Biochemist: The target is a putative lipoprotein from Teredinibacter turnerae, and the binder is a helical minibinder of 87 residues.

Target sequence: MLRRFTLLSLLLALTACGGTEAVFAPQTGFVSIFRLQNNANYTVEVQYRPYSALSSEMIVQQIAAGDEREFFRALKVSADIEQASTPESTFQRLVFIALDGNASYPAIDKLKDSVWAREEDDPVVNYTLSLTDTDFVFATAATPFDEAPDELLLSVR

Starting binder: MSPEDEEAFLFYKSIFQKAARKGLSDEELKKKVLKAAEKDPLAFARLLLVLRRNPDKIIAQEDFEILQEVLQESPESQEQFRKLYNQ

Backbone model:
């Protein structure tokens, strides 16, 4: 690649620059990708409602045991990657449910930014959550109050 | 935000929300948005400006990609957006 500064390469670069850069383009924003690594022995159902300007319907997806999947991509029209959307700023609702025919686990809430692994690859920010059996077992032992915060906020009105 | 900007935003928001409730494909949604943009390019341009000027607004990337495709296919909307953006 050291010799790509030929006149032909320069002419191709100049031609490409004449495109639609003055139009509404993705380089004016950053995309946050939300991924689940399902390291549990259960199919995990993710239920989420994003803070989306245009559509904020509840979305439900299932991710098989052992699978890793991205489940949502959020764009924030911003000039700065540090202002890219985070789990806390993206989701109005985000819960994970183990689908196991022999066990009843409460839905768990992983909305805190600190429990996600963050990796920047400008203009993309990757947020990865890893869940194991322990996350569901521990939630059962602790309490289902992780779902209650929104209900408690309603009582404040 | 001006009343015209708010009206344009709410109009397109209704289209996207209805499409999500009905489970429309991206191609079906794009056709509806393009038809609306061709009827009123200024309103579509106002939507784009609202999204660009409000850094707290989050968009599902799939929705944003539809807006980009519609804009690329609507020269009148491109011209209206350029005019608004320069103000």
């Amino acid at each position: 690649m050291l010799r790509r500064f030929t006149l032909l390469s320069l002419l191709l670069a100049l031609t490409a620059c004449g495109g639609t850069e003055a139009v509404f383009a993705p380089q004016t924003g950053f995309v946050s990708i939300f991924r689940l690594q399902n390291n549990a022995n259960y199919t995990v159902e993710v239920q989420y409602r994003p803070y989306s300007a245009l559509s904020s319907e509840m979305i439900v997806q299932q991710i098989a045991a052992g699978d890793e999947r991205e489940f949502f991509r959020a764009l924030k029209v911003s000039a700065d990657i540090e202002q890219a959307s985070t789990p806390e700023s993206t989701f109005q609702r985000l819960v994970f449910i183990a689908l196991d025919g022999n066990a009843s686990y409460p839905a768990i809430d992983k909305l805190k930014d600190s429990v996600w692994a963050r990796e920047e690859d400008d203009p993309v920010v990757n947020y990865t959550l890893s869940l194991t059996d322990t996350d569901f077992v521990f939630a059962t032992a602790a309490t289902p109050f992780d779902e209650a915060p929104d209900e408690l906020l309603l009582s404040v009105r | 935000m001006s009343p015209e900007d708010e009206e344009a935003f709410l109009f397109y928001k209704s289209i996207f929300q209805k499409a999500a409730r009905k489970g429309l494909s991206d191609e079906e949604l794009k056709k509806k948005v393009l038809k609306a943009a061709e009827k009123d390019p200024l309103a579509f341009a106002r939507l784009l400006l609202v999204l660009r000027r409000n850094p707290d607004k989050i968009i599902a990337q799939e929705d944003f990609e539809i807006l980009q495709e519609v804009l690329q296919e609507s020269p009148e909307s491109q011209e209206q957006f350029r005019k608004l953006y320069n103000q």

Where do they meet?

Structural biologist: All structures and binding effects here are computed predictions, with no laboratory measurement behind them. The binder's loop at 57–60 and the adjoining Gln61 form backbone hydrogen bonds with target Ala53, Leu75 and Arg73. Its first helix lies against target Ala53, Leu54 and Glu57, while later helices cover target Val23 and Phe24.

Biochemist: Each round tests a binder substitution against the baseline, the best design so far. Does Asp63Thr leave binding increased, decreased or unchanged?

Structural biologist: Greatly decreased, in the prediction. Asp63, in helix 4, only grazes target Ser52, Leu54 and Ser55, yet the threonine variant has no reliable placement. Those light contacts don't explain so large a loss.

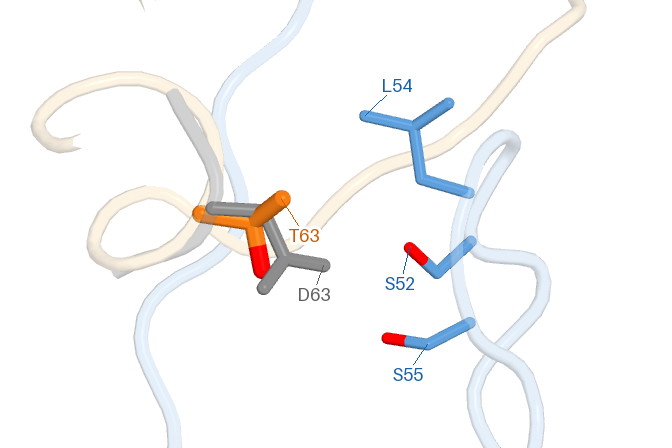
Asp63Thr overlaid on the baseline pose, with the old side chain gray, the new one orange, and target Ser52, Leu54 and Ser55 blue. Throughout, dashed lines are the polar contacts of just the one model drawn; the discussion ignores those that don't recur across predictions.

Biochemist: Hypothetically, would Phe64Arg leave this binder worse at binding the target, or better?

Structural biologist: Far worse, as modelled. Phe64, also in helix 4, rests against target Phe24 and Leu75. With arginine, no convincing complex emerges, probably because a charged group is poorly suited to that hydrophobic patch.

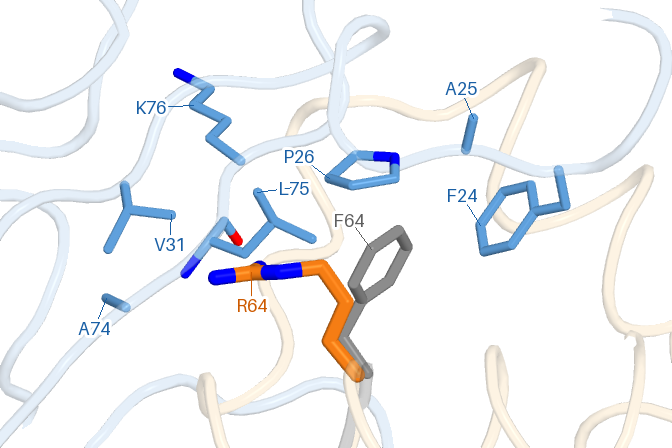
Phe64Arg overlaid on the baseline pose near target Phe24, Pro26 and Leu75.

Biochemist: True or false: Ile59Val strengthens binding.

Structural biologist: True, predicted binding improves, and this becomes the baseline. Either residue at this loop position makes a backbone hydrogen bond with target Leu75. With valine, binder Ile58 also meets target Ala74, and binder Phe64 meets target Val77. The smaller side chain may let its neighbours settle closer.

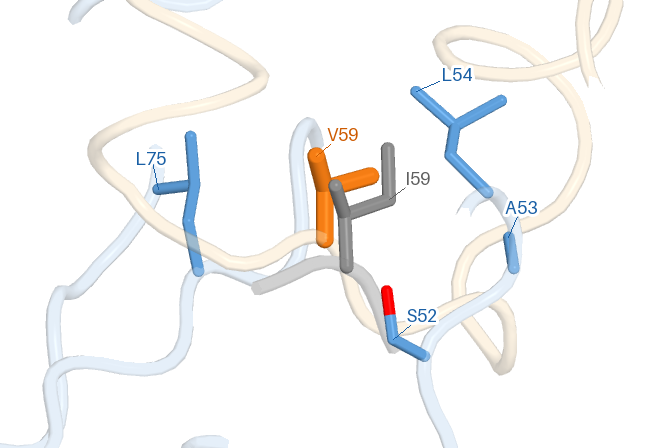
Ile59Val with target Ser52, Ala53, Leu54 and Leu75.

Biochemist: Tell me plainly whether Val59Leu helps or harms.

Structural biologist: It harms predicted binding badly. Valine's backbone pairs with target Leu75, whereas the leucine variant cannot be placed with confidence. Valine and isoleucine both branch at the beta carbon, which favors an extended backbone. Leucine branches farther out and may support that pairing less well.

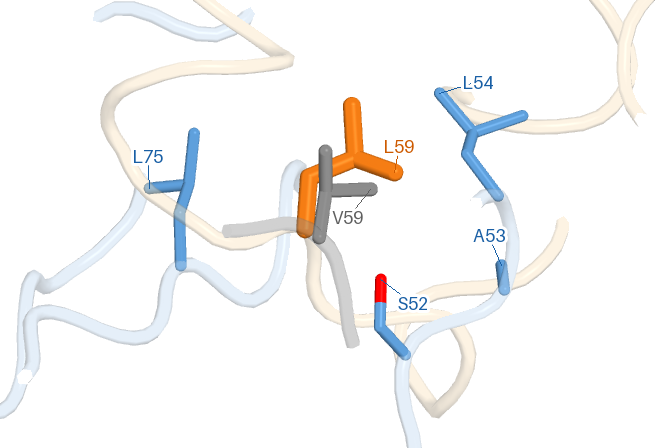
Val59Leu overlaid on the baseline pose beside target Ala53, Leu54 and Leu75.

Biochemist: Does Ala20Pro affect binding?

Structural biologist: It seems to: computed binding weakens sharply. Ala20, in helix 1, sits against target Glu57, and proline leaves the binding arrangement uncertain. Proline lacks the backbone hydrogen that a helix normally uses, so it may distort this stretch.

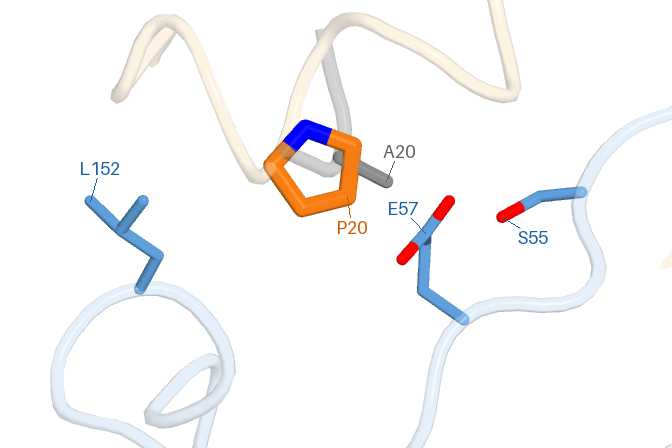
Ala20Pro overlaid on the baseline pose near target Ser55 and Glu57.

Biochemist: How would you classify binding with Ala20Met?

Structural biologist: Greatly decreased, by prediction, with no dependable complex to replace alanine's fit against target Glu57. Methionine suits helices, so bulk is the likelier problem here. Both results suggest that this position needs a small, helix-friendly residue.

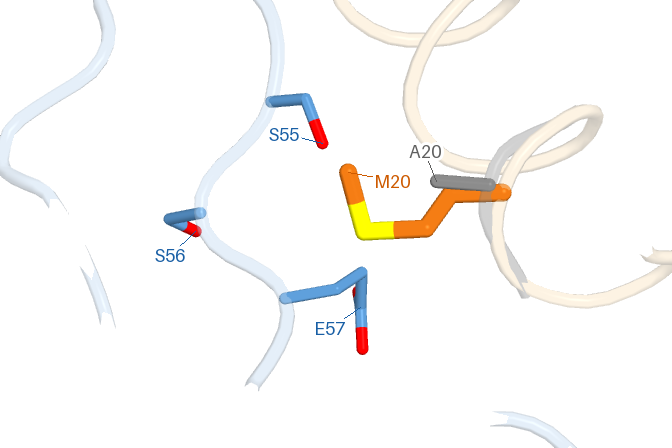
Ala20Met overlaid on the baseline pose near target Ser55, Ser56 and Glu57.

Biochemist: With Glu62Asp, would the binder be worse at holding the target, or better?

Structural biologist: Worse, as predicted binding goes. Glu62, in helix 4, brushes target Arg157, while aspartate holds no steady contact. Binder Phe81 gains a contact with target Thr20, but the design still slips. Aspartate's shorter reach or lower helix preference could be responsible.

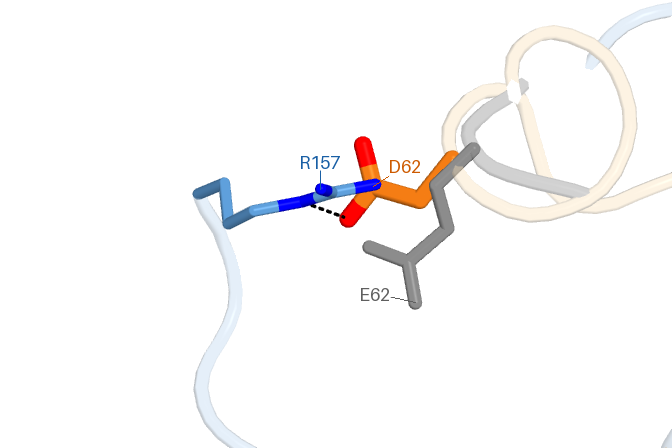
Glu62Asp with target Arg157.

Biochemist: True or false: Phe64Tyr strengthens binding.

Structural biologist: False; modelled binding gets much weaker. In the baseline, Phe64 nestles among target Phe24, Leu75 and Val77. Tyrosine adds only a hydroxyl, yet no trustworthy pose remains. Burying a polar group among those side chains is probably costly.

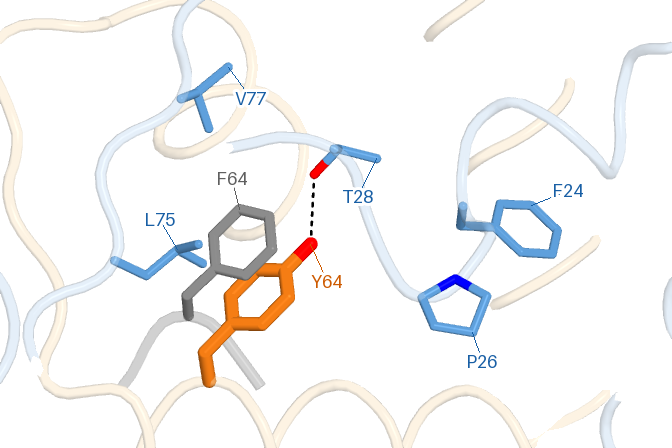
Phe64Tyr with target Phe24, Pro26, Leu75 and Val77.

Biochemist: Does Phe64Trp help or harm?

Structural biologist: It is predicted to harm binding severely, leaving the binder without a clear position. The larger ring may not fit among target Phe24, Leu75 and Val77. Taken with arginine and tyrosine, this suggests a patch selective for both size and nonpolar character.

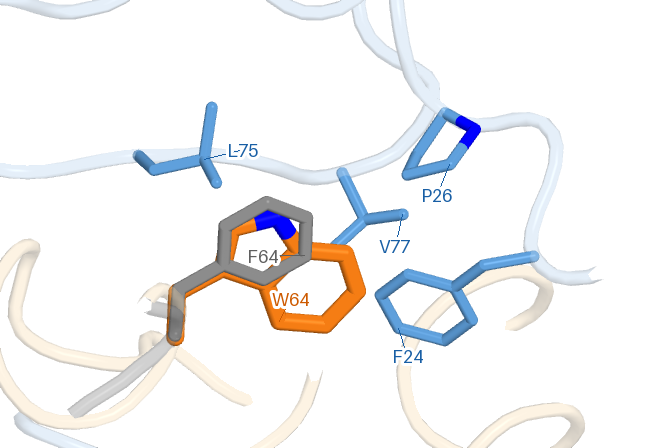
Phe64Trp overlaid on the baseline pose among target Phe24, Leu75 and Val77.

Biochemist: Tell me whether Lys57Phe affects binding.

Structural biologist: It seems to: predicted binding improves, and Phe57 joins Val59 in the baseline. Both side chains at this loop position lean on target Ala53, whose methyl group may suit a nonpolar ring better. Elsewhere, binder Arg52 gains hydrogen bonds to the backbones of target Val23 and Ala79, and binder Ile58 picks up target Ser85. Binder Leu71 loses touch with target Phe24.

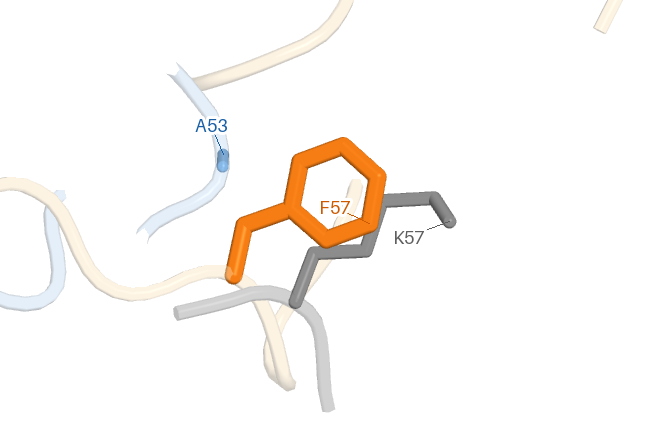
Lys57Phe with target Ala53.

Biochemist: Is binding increased, decreased or unchanged with Gln68Leu?

Structural biologist: Increased, in the prediction, so Leu68 is carried forward too. Gln68, in helix 4, only skims target Phe24, Ala25 and Pro26. Leucine instead packs against Leu10 and Leu11 on a target helix, a hydrophobic match that plausibly explains the gain. Binder Gln61 also gains target Leu7, and binder Phe81 meets target Phe24 as binder Leu48 leaves it.

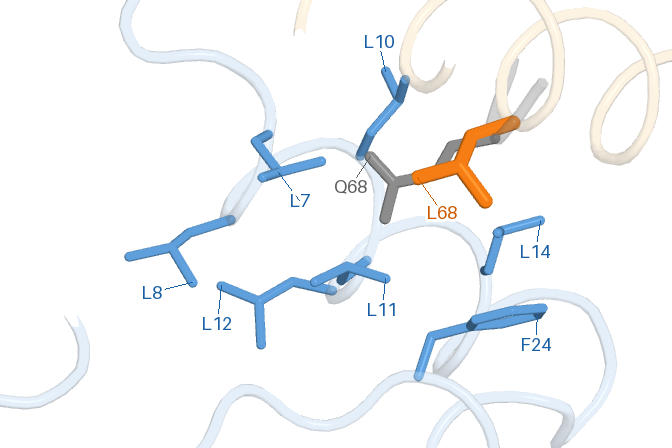
Gln68Leu with target Leu7, Leu10, Leu11 and Phe24.

Biochemist: Would Gln17Tyr leave the design worse at binding, or better?

Structural biologist: Worse, as computed. In the baseline, Gln17 of helix 1 lies against target Ser55. Tyrosine gives that up and only grazes target Leu54. A flexible amide may fit beside the small polar serine more easily than a rigid ring.

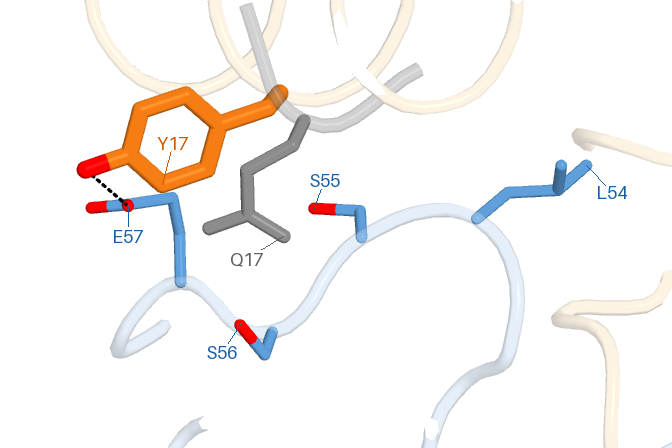
Gln17Tyr with target Leu54, Ser55, Ser56 and Glu57.

Biochemist: True or false: Gln61His strengthens binding.

Structural biologist: False; predicted binding gets weaker. Gln61, at the start of helix 4, touches target Leu7, Arg73 and Leu75. Histidine touches target Val31 and Arg73 and keeps the backbone pairing with that arginine, but lacks glutamine's additional hydrogen bond to it, which may explain the drop. Binder Arg52 also loses target Ala79 and binder Leu68 loses target Leu11, though binder Leu71 gains target Thr20.

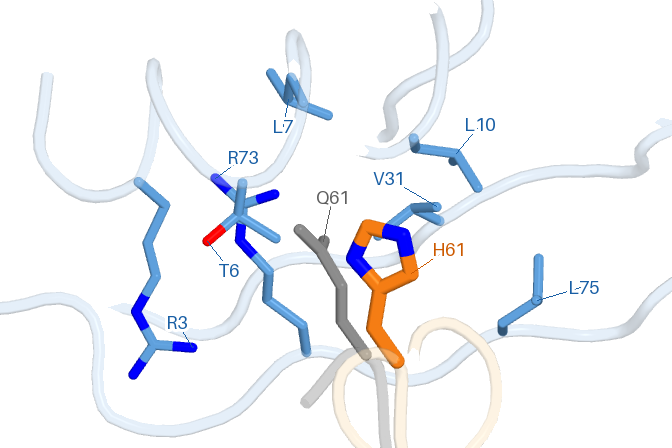
Gln61His with target Leu7, Val31, Arg73 and Leu75.

Biochemist: Plainly, does Arg52Ile help or harm?

Structural biologist: Neither, really: expected binding is about the same, and the baseline keeps arginine. At this helix 3 position, isoleucine retains the backbone hydrogen bond to target Ser78 but trades those to target Val23 and Ala79 for packing against target Leu11 and Phe24. Contacts along binder helix 4 shift as well, and the gains and losses apparently balance.

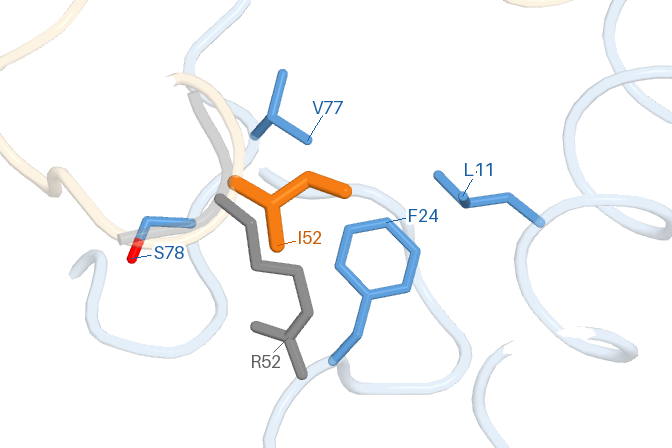
Arg52Ile, with the baseline binder overlaid on the new pose, near target Leu11, Phe24, Val77 and Ser78.

Biochemist: Does Lys13Met have any effect on binding?

Structural biologist: It seems to: modelled binding weakens greatly. Lys13, in helix 1, lies against target Leu54, and the methionine variant finds no assured fit. Methionine could offer similar packing, so that contact alone doesn't explain the result.

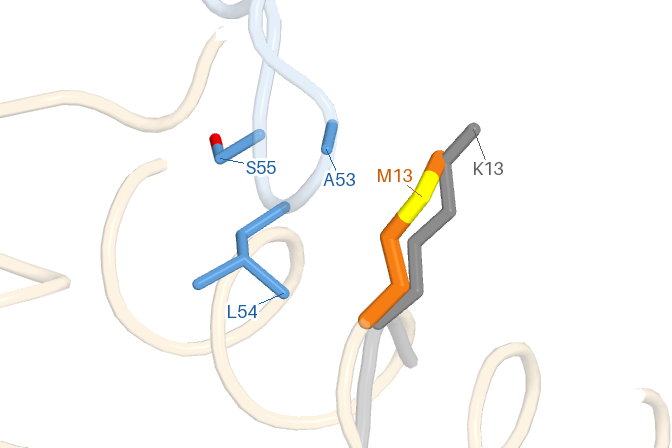
Lys13Met overlaid on the baseline pose near target Ala53, Leu54 and Ser55.

Biochemist: Classify the effect of Leu51Ser on binding.

Structural biologist: Sharply decreased, in the prediction, with no well-defined complex. Leu51, in helix 3, makes only glancing contact with target Ala53, Val77 and Ser78. A small polar serine might undermine the binder's own packing, but the interface contacts don't establish that.

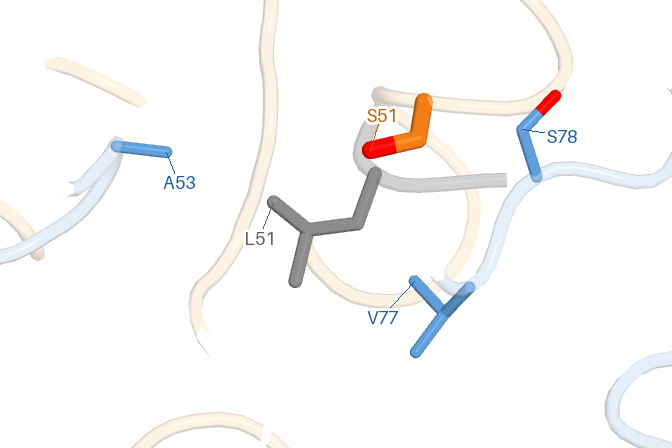
Leu51Ser overlaid on the baseline pose near target Ala53, Val77 and Ser78.

Biochemist: Which design ranks best overall?

Structural biologist: Lys57Phe+Ile59Val+Gln68Leu. Its predicted binding is far better than the starting design's, and its interface is modelled with confidence.

Its sequence: MSPEDEEAFLFYKSIFQKAARKGLSDEELKKKVLKAAEKDPLAFARLLLVLRRNPDFIVAQEDFEILLEVLQESPESQEQFRKLYNQ

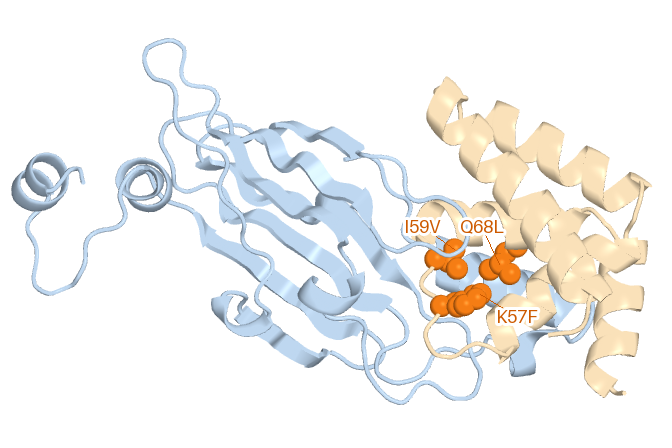
The whole complex, with the target pale blue, the binder pale orange, and the Lys57Phe+Ile59Val+Gln68Leu side chains as orange spheres.

Biochemist: What does this target want from a binder?

Structural biologist: The predictions favor backbone pairing from binder Ile58, Val59 and Gln61 to target Ala53, Leu75 and Arg73, respectively. They prefer a small beta-branched residue at 59 and glutamine, with its extra hydrogen bond, at 61. Around that pairing they favor nonpolar packing: binder Phe57 on target Ala53, binder Phe64 among target Phe24, Leu75 and Val77, and binder Leu68 on target Leu10 and Leu11.

Elsewhere on the binder, they favor a small alanine at 20 and keeping Lys13, Gln17, Leu51, Glu62 and Asp63, even where contact looks light. Position 52 accepts either arginine or isoleucine. They argue against leucine at 59, proline or bulk at 20, and a charge, hydroxyl or larger ring at 64.